The target is the bacterial quinol monooxygenase YgiN.

Target sequence: MAQTSTAPVVRMAELEIDPAQLDAYTALLTEEIEASVRIEPGVLALNAVAVKGSPNQIRILEVYADQAAYEAHLKTPHFLKYKSGTAAMVRSLRLIETDPVMLCSKPGKGADACSPATR

Starting antibody Fv, numbered sequentially along each chain: VH: EVQLVQSGAEVKKPGASVKVSCKASGYISTYTFSHWVRQAPGQGLEWIGGIFPVYGITYYRRKFQGRVTMTADTSTSTVYMELSSLRSEDTAVYYCARDRYVGGIIELAFFYWGQGTLVTVSS VL: DVQVTQSPSSLSASVGDRVTITCRSSQSTEDTYYPNYLSWYLHKPGKAPQLLIYDASKRASGVPDRFSGSGSGTDFTLTISSLQPEDFATYYCLQYYDFRLTFGQGTKVEIK

Predicted complex (target, then binder):
Amino acid sequence: MAQTSTAPVVRMAELEIDPAQLDAYTALLTEEIEASVRIEPGVLALNAVAVKGSPNQIRILEVYADQAAYEAHLKTPHFLKYKSGTAAMVRSLRLIETDPVMLCSKPGKGADACSPATR
Amino acid sequence: EVQLVQSGAEVKKPGASVKVSCKASGYISTYTFSHWVRQAPGQGLEWIGGIFPVYGITYYRRKFQGRVTMTADTSTSTVYMELSSLRSEDTAVYYCARDRYVGGIIELAFFYWGQGTLVTVSS
Amino acid sequence: DVQVTQSPSSLSASVGDRVTITCRSSQSTEDTYYPNYLSWYLHKPGKAPQLLIYDASKRASGVPDRFSGSGSGTDFTLTISSLQPEDFATYYCLQYYDFRLTFGQGTKVEIK
Repeated sequence: MAQTSTAPVVRMAELEIDPAQLDAYTALLTEEIEASVRIEPGVLALNAVAVKGSPNQIRILEVYADQAAYEAHLKTPHFLKYKSGTAAMVRSLRLIETDPVMLCSKPGKGADACSPATR
Repeated sequence: EVQLVQSGAEVKKPGASVKVSCKASGYISTYTFSHWVRQAPGQGLEWIGGIFPVYGITYYRRKFQGRVTMTADTSTSTVYMELSSLRSEDTAVYYCARDRYVGGIIELAFFYWGQGTLVTVSS
Repeated sequence: DVQVTQSPSSLSASVGDRVTITCRSSQSTEDTYYPNYLSWYLHKPGKAPQLLIYDASKRASGVPDRFSGSGSGTDFTLTISSLQPEDFATYYCLQYYDFRLTFGQGTKVEIK
């Protein structure tokens, strides 16, 4: 019997970017994140930061509504543009699957304040 | 209802180049990937490479890197594959193929195929 | 490079037989960060290949119910539950991994 997941998919991506290509990478990442959040209702958050003092060390917290939303995200034109366009810029990627403890943000441009793991 | 129509057969000498076209008739999204596949006599299918036409992003099988160029004209829904420095081993039927775009996603498989273009390389 | 091996290379069968073709990939499809998918195609001489199965198990539009795909990770199976005369052809799997695509070597299904 096939089972579909309705639980949020939450992951941390840790990337090391070629420093010579960091500006180009950041432009593609910024475009992908903006498009993903705007277009895909199942992409709840994509928050990317650079480690202070090591700007080519990128950390991304990714929150998807469920497994189906995550799988659809991987097939979108904007994700595939980013992934194909940055392949030669990424020196390493570590993907960390997580169980959320608490996901909170203040309301802003339509965002809810807090989202429990099962929400 | 989508058809991919390829250019006609070519006969070339070793060392020459060939450029094969593939035009979509009917609606096909600009977001689908385009691919080229060949079959030499007595051999199986071999993927050559692909292009994301709307962005011009190409990716080639390593074996063909340096000899193949894929381009697209999105205004005419046409993609091209040019293979240079031809050898007799390049004699094959060349197919174009495309993914499908439905519901905001690209289904990553070859849903549409051209009729094939025979390229014969002989002295 | 991803290596993809089909089994068997050829087989003989009669109309009505159950046929099973396997495809083994050197790269697991359970790594879901990359675009990583498996599909099956039918190819007859003089014709373009035809998509049968995508995403390992999803039947393409117009493909008869007798065709089914299964498997995950590195091992995949195409099953034809009751072989029909039009099913004598060569079958290929295709691994789509991180914009590198590799066909299996093919399985020729011949009439017994």

All structures and binding effects described here are computed predictions, not measurements.

## Variant 1: heavy 57 and light 99

Substituting I to V at heavy position 57 and F to Y at light position 99 seems to hurt predicted binding. The shorter valine keeps target S84 but loses K81. The tyrosine hydrogen-bonds to target K83 and trades L80 for A87. Either loss of nonpolar contact could be responsible, and the starting design remains the incumbent.

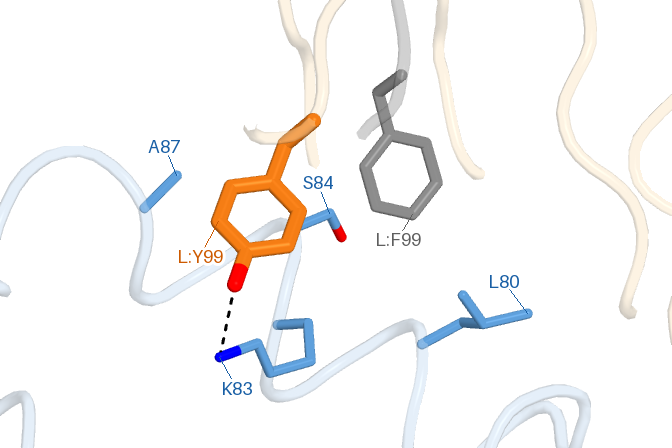
Light F to Y at position 99, with the old side chain gray, the new one orange, and target L80, K83, S84 and A87 blue. Dashes in these pictures mark polar contacts in a single prediction; only those that persist from model to model count as bonds in the text.

## Variant 2: light 33

Swapping Y to T at light position 33 is expected to leave an about equally good binder. The tyrosine lies against target K83, L93 and L95, whereas the threonine meets R11 and Y70, with a backbone hydrogen bond to Y70. The new contacts may offset the old, and the incumbent stays.

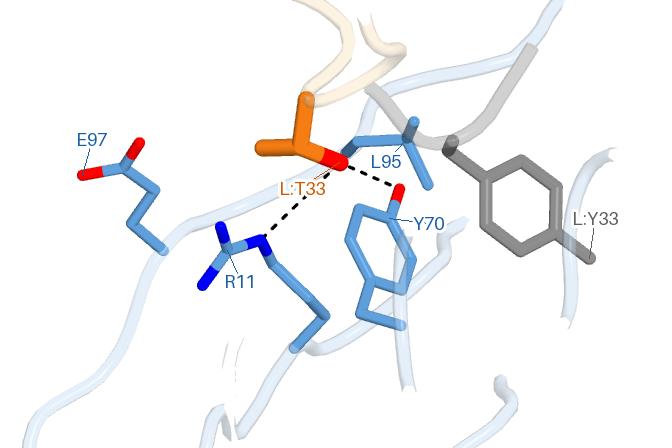
Light Y to T at position 33 near target R11, Y70, L95 and E97, with the old binder overlaid on the new pose.

## Variant 3: heavy 106 and light 37

For I to D at heavy position 106 with Y to F at light position 37, the predicted verdict is strongly unfavorable. In the incumbent, heavy I106 covers target P77 and L80 and forms a backbone-to-backbone hydrogen bond with K75, which light Y37 also touches. The variant cannot be placed reliably, so its contacts are unknown. Burying a charge against proline and leucine is a plausible cost, although the lost hydroxyl may contribute.

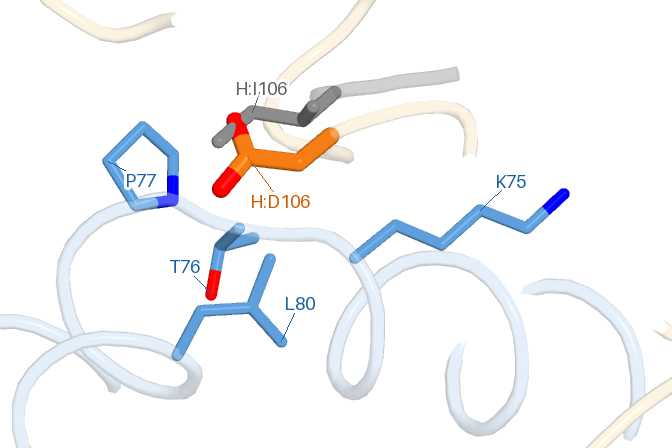
Heavy I to D at position 106, overlaid on the earlier pose beside target K75, T76, P77 and L80.

## Variant 4: light 33

With Y to F at light position 33, modelled binding stays about level. The phenylalanine gives up target K83, L93 and L95, and takes over from light T32 the backbone hydrogen bond to target Y70. The tyrosine's contacts again look replaceable, and the incumbent is unchanged.

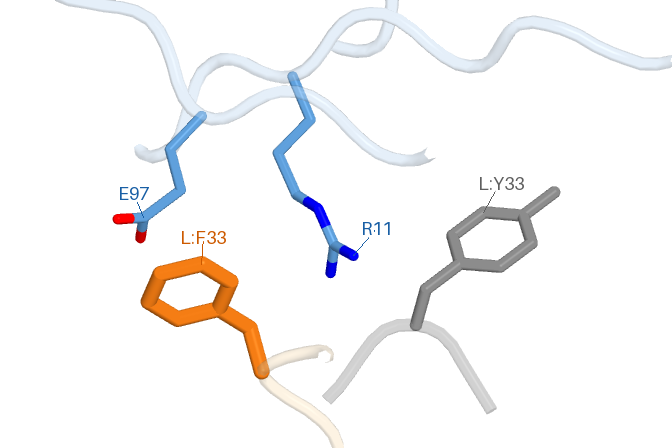
Light Y to F at position 33 near target R11 and E97, with the old binder overlaid on the new pose.

## Variant 5: light 99

If F to I at light position 99 is tested, it is predicted to come out level with the incumbent. Isoleucine retains target K83 and S84 and exchanges L80 for A87, while light T32 loses its bond to target Y70. A smaller aliphatic group apparently serves as well as the ring, but it is not adopted.

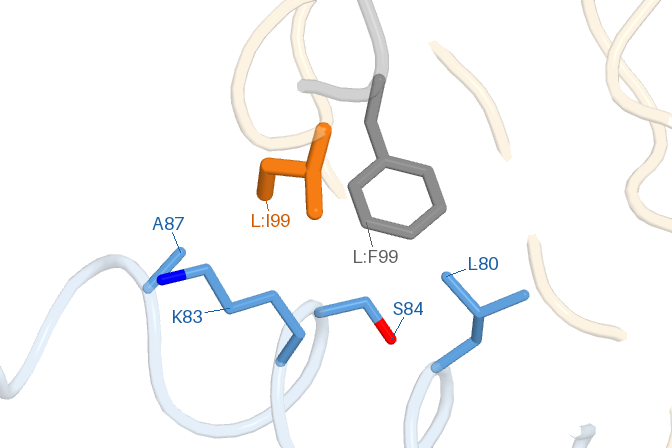
Light F to I at position 99 beside target L80, K83, S84 and A87.

## Variant 6: heavy 108 and light 37

Substituting L to W at heavy position 108 and Y to K at light position 37 is predicted to render the antibody a much weaker binder. Tryptophan rests on target L80, which leucine only grazes. Lysine, however, puts a positive charge beside target K75, where the tyrosine ring made contact. Repulsion is a likely explanation, though the tryptophan's bulk cannot be excluded.

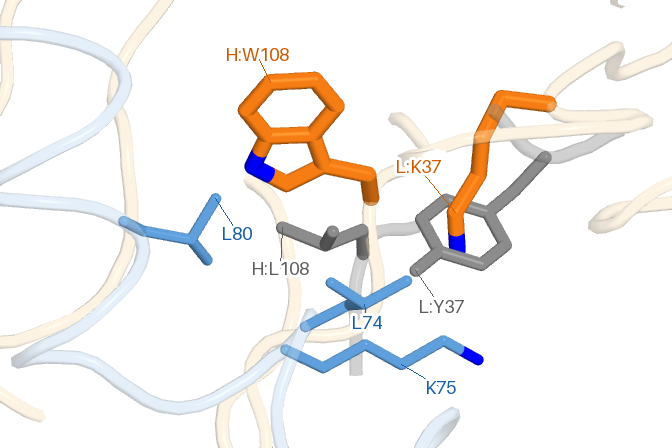
Light Y to K at position 37 and heavy L to W at position 108, with target L74, K75 and L80.

## Variant 7: light 33 and 99

Changing Y to Q at light position 33 and F to N at light position 99 seems not to matter for predicted binding. The rings' contacts, including target K83, give way to a glutamine hydrogen bond to the target L95 backbone and a glancing asparagine contact with A87. Light Y34 gains target L74, F79 and L95, perhaps compensating. The incumbent stays.

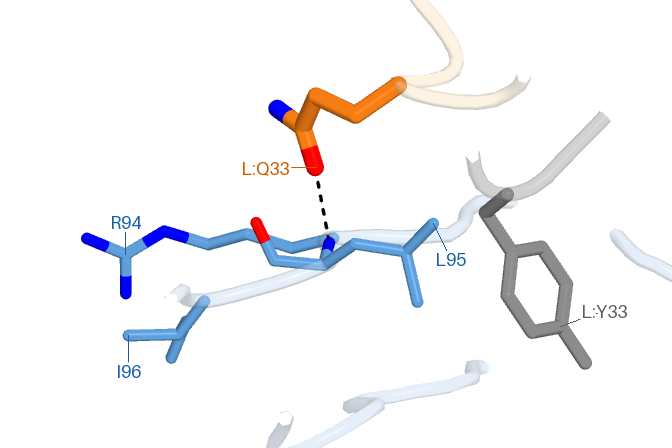
Light Y to Q at position 33 near target R94, L95 and I96, with the old binder overlaid on the new pose.

## Variant 8: heavy 55 and 101

Swapping Y to D at heavy position 55 and Y to F at heavy position 101 is expected to leave binding about as strong. Contact with target K81 is replaced by an aspartate hydrogen bond to S84, which heavy Y59 now also engages. Heavy F101 still meets target P77, suggesting that this contact needs no hydroxyl. Neither substitution is kept.

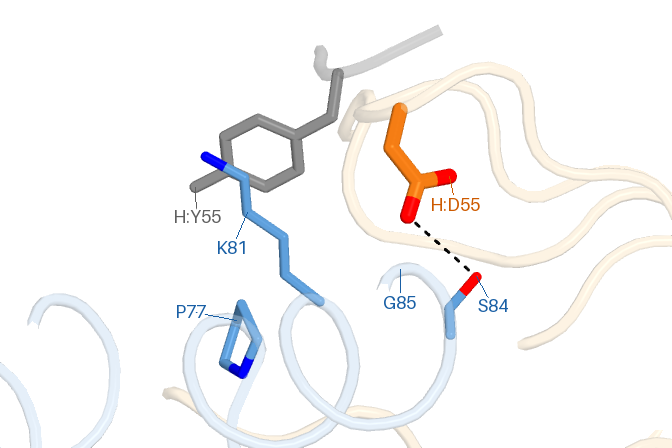
Heavy Y to D at position 55 beside target P77, K81, S84 and G85.

## Variant 9: heavy 106 and light 33

For I to Q at heavy position 106 with Y to W at light position 33, the computed verdict is unfavorable. Glutamine preserves the backbone bond to target K75 and contact with L80, but loses P77. Tryptophan retains only target L95. Since light position 33 tolerates other changes, suspicion falls on the polar glutamine, although this pair does not isolate it.

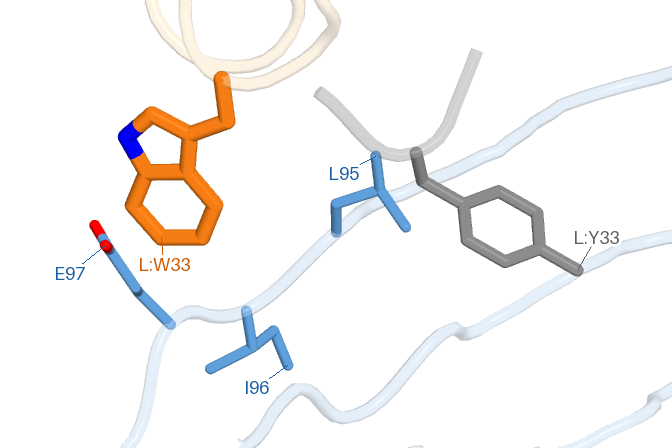
Light Y to W at position 33 near target L95, I96 and E97, with the old binder overlaid on the new pose.

## Variant 10: heavy 105 and light 99

With I to D at heavy position 105 and F to Y at light position 99, predicted binding falls sharply. The incumbent's isoleucine lies against target A72 and K75, and its phenylalanine against L80, K83 and S84. No trustworthy complex emerges for the variant. The same tyrosine accompanies a smaller loss in variant 1, which suggests that aspartate is a poor replacement for the isoleucine's nonpolar surface.

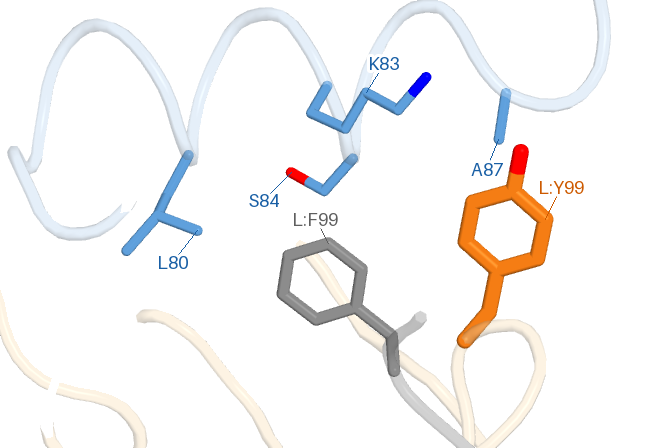
Light F to Y at position 99, overlaid on the earlier pose beside target L80, K83, S84 and A87.

## Variant 11: heavy 104

If G to Q at heavy position 104 is tested, it is expected to come out ahead of the incumbent. Both residues merely brush target T76 and P77, and light Y33 loses target K83, so the contacts do not explain the gain. Replacing a flexible glycine might steady the CDR-H3 loop. This variant becomes the incumbent.

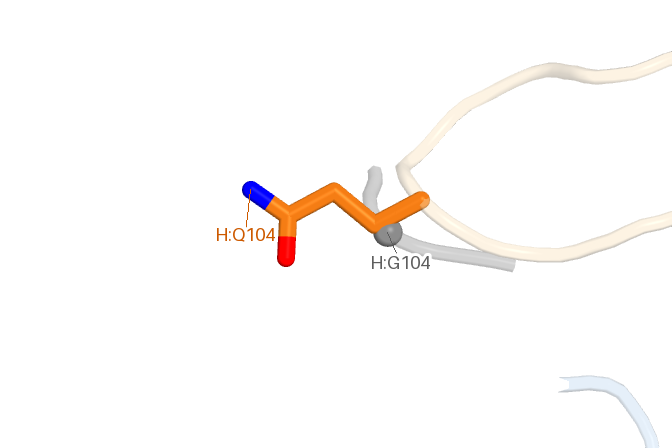
Heavy G to Q at position 104, with no target residue near enough to be drawn.

## Variant 12: light 99

Substituting F to W at light position 99 is predicted to make the antibody a weaker binder than the incumbent. Either ring touches target L80, K83 and S84. Light T32 loses its backbone bond to target Y70, but so it does in several neutral variants, and the contacts offer no clear cause. The site may accommodate side chains larger than phenylalanine poorly.

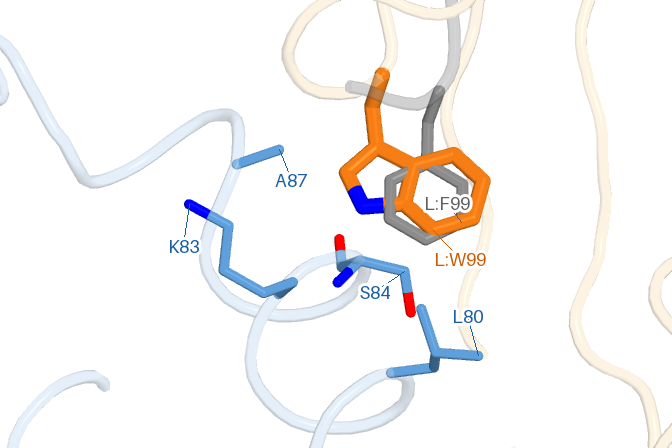
Light F to W at position 99 beside target L80, K83, S84 and A87.

## Variant 13: light 37 and 99

Changing Y to R at light position 37 and F to L at light position 99 seems to hurt modelled binding severely. Arginine still touches target K75 but brings a like charge to it. Leucine keeps target K83 and S84 and loses L80, much as the tolerated isoleucine does. Together with variant 6, this points to repulsion from target K75 as the likelier cause.

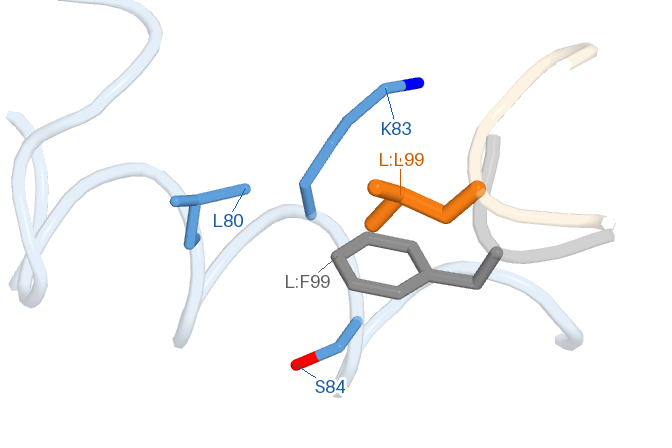
Light F to L at position 99 beside target L80, K83 and S84.

## Variant 14: heavy 104 and 105

Swapping Q to W at heavy position 104 and I to Q at heavy position 105 is expected to leave a weaker binder. Tryptophan, like its predecessor, only skims target T76 and P77. Heavy Q105 keeps target K75 and adds A72, so lost contact at these positions is not the explanation. The cost may lie in a polar amide against nonpolar surface, or in giving up heavy Q104.

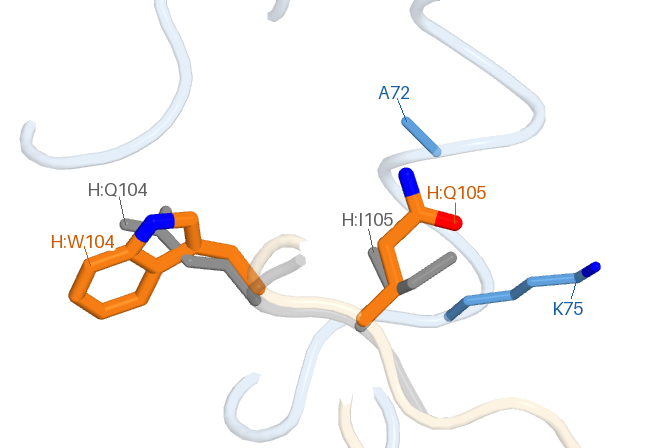
Heavy Q to W at position 104 and I to Q at position 105, with target A72 and K75.

## Variant 15: light 32

Looking at T to E at light position 32, the predicted verdict is neutral. Threonine touches and hydrogen-bonds to target Y70, whereas glutamate only just reaches L93. Light Y34 gains target L74, and light Y33 loses target L93. The link to target Y70 appears dispensable, and the incumbent stays.

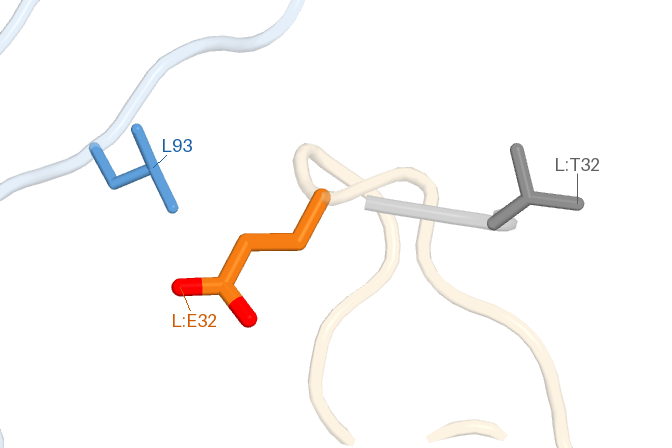
Light T to E at position 32 near target L93, with the old binder overlaid on the new pose.

## Variant 16: heavy 105 and light 32

With I to L at heavy position 105 and T to S at light position 32, computed binding rises. Where isoleucine touches only target K75, leucine spreads across A72, K75 and T76. Serine leaves target Y70 for faint contact with L93 and L95. Elsewhere, heavy F33, light Y33 and light Y34 gain target S84, K83 and L74, respectively. Leucine's shape may suit the helix better, but neither substitution is tested alone. Both pass into the new incumbent.

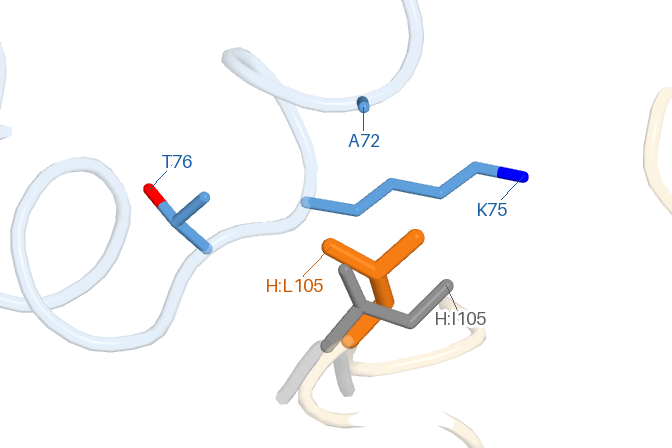
Heavy I to L at position 105 beside target A72, K75 and T76.

## Variant 17: heavy 99 and light 30

If D to T at heavy position 99 and E to Y at light position 30 are tested together, they are predicted to come out ahead of the incumbent. Neither residue at heavy position 99 makes lasting contact with the target. Light E30 pairs its backbone with that of target L95, whereas light Y30 lies against target S92 and L93. The ring may cover this strand usefully, though the threonine could act indirectly through CDR-H3. Both are kept.

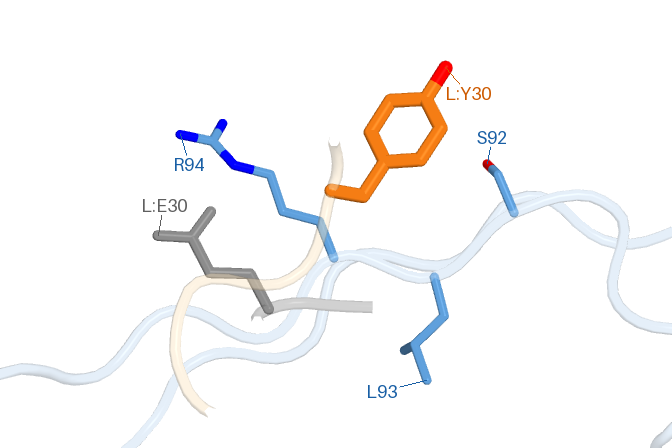
Light E to Y at position 30 near target S92, L93 and R94, with the old binder overlaid on the new pose.

## The resulting design

Variant 17 is the best design overall and is predicted to bind far better than the start. It carries heavy T99, Q104 and L105 with light Y30 and S32.

Final sequence: VH: EVQLVQSGAEVKKPGASVKVSCKASGYISTYTFSHWVRQAPGQGLEWIGGIFPVYGITYYRRKFQGRVTMTADTSTSTVYMELSSLRSEDTAVYYCARTRYVGQLIELAFFYWGQGTLVTVSS VL: DVQVTQSPSSLSASVGDRVTITCRSSQSTYDSYYPNYLSWYLHKPGKAPQLLIYDASKRASGVPDRFSGSGSGTDFTLTISSLQPEDFATYYCLQYYDFRLTFGQGTKVEIK

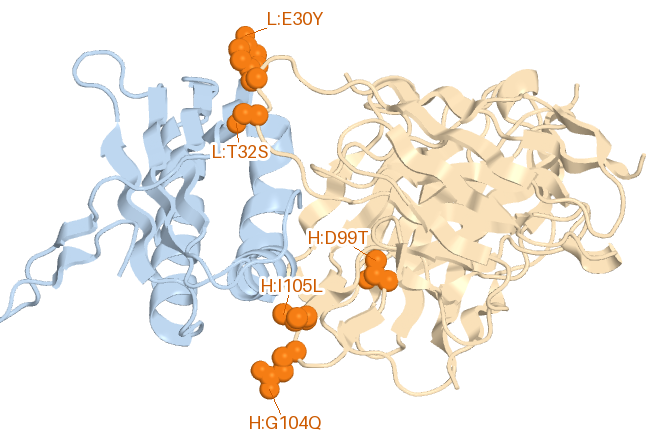
The whole final complex, with the target pale blue, the binder pale orange, and side chains that differ from the start as orange spheres.

## What the target wants from a binder

The predictions favor nonpolar and aromatic cover for the mostly helical stretch from target A72 to G85. In the confidently modelled final complex, heavy L105 and I106 span target A72, K75, T76, P77 and L80, with a backbone hydrogen bond from heavy I106 to target K75. Heavy Y31 and Y101 meet target P77, while heavy F33, F52, I57 and L108 continue along target L80 to G85. Light F99 adjoins target L80, K83 and S84, where isoleucine also serves.

Around target lysines, the favored design places acidic partners: heavy E107 and light D55 form salt bridges with target K75, and light D98 with target K83. The predictions also prefer glutamine to glycine at heavy position 104, and favor light Y30 against the target strand, at least alongside heavy T99. Light positions 32 and 33 are comparatively permissive.

They argue against tryptophan, and possibly tyrosine, at light position 99. On the evidence of paired substitutions, they also argue against acidic or polar side chains at heavy positions 105 and 106, and against a positive charge at light position 37 beside target K75.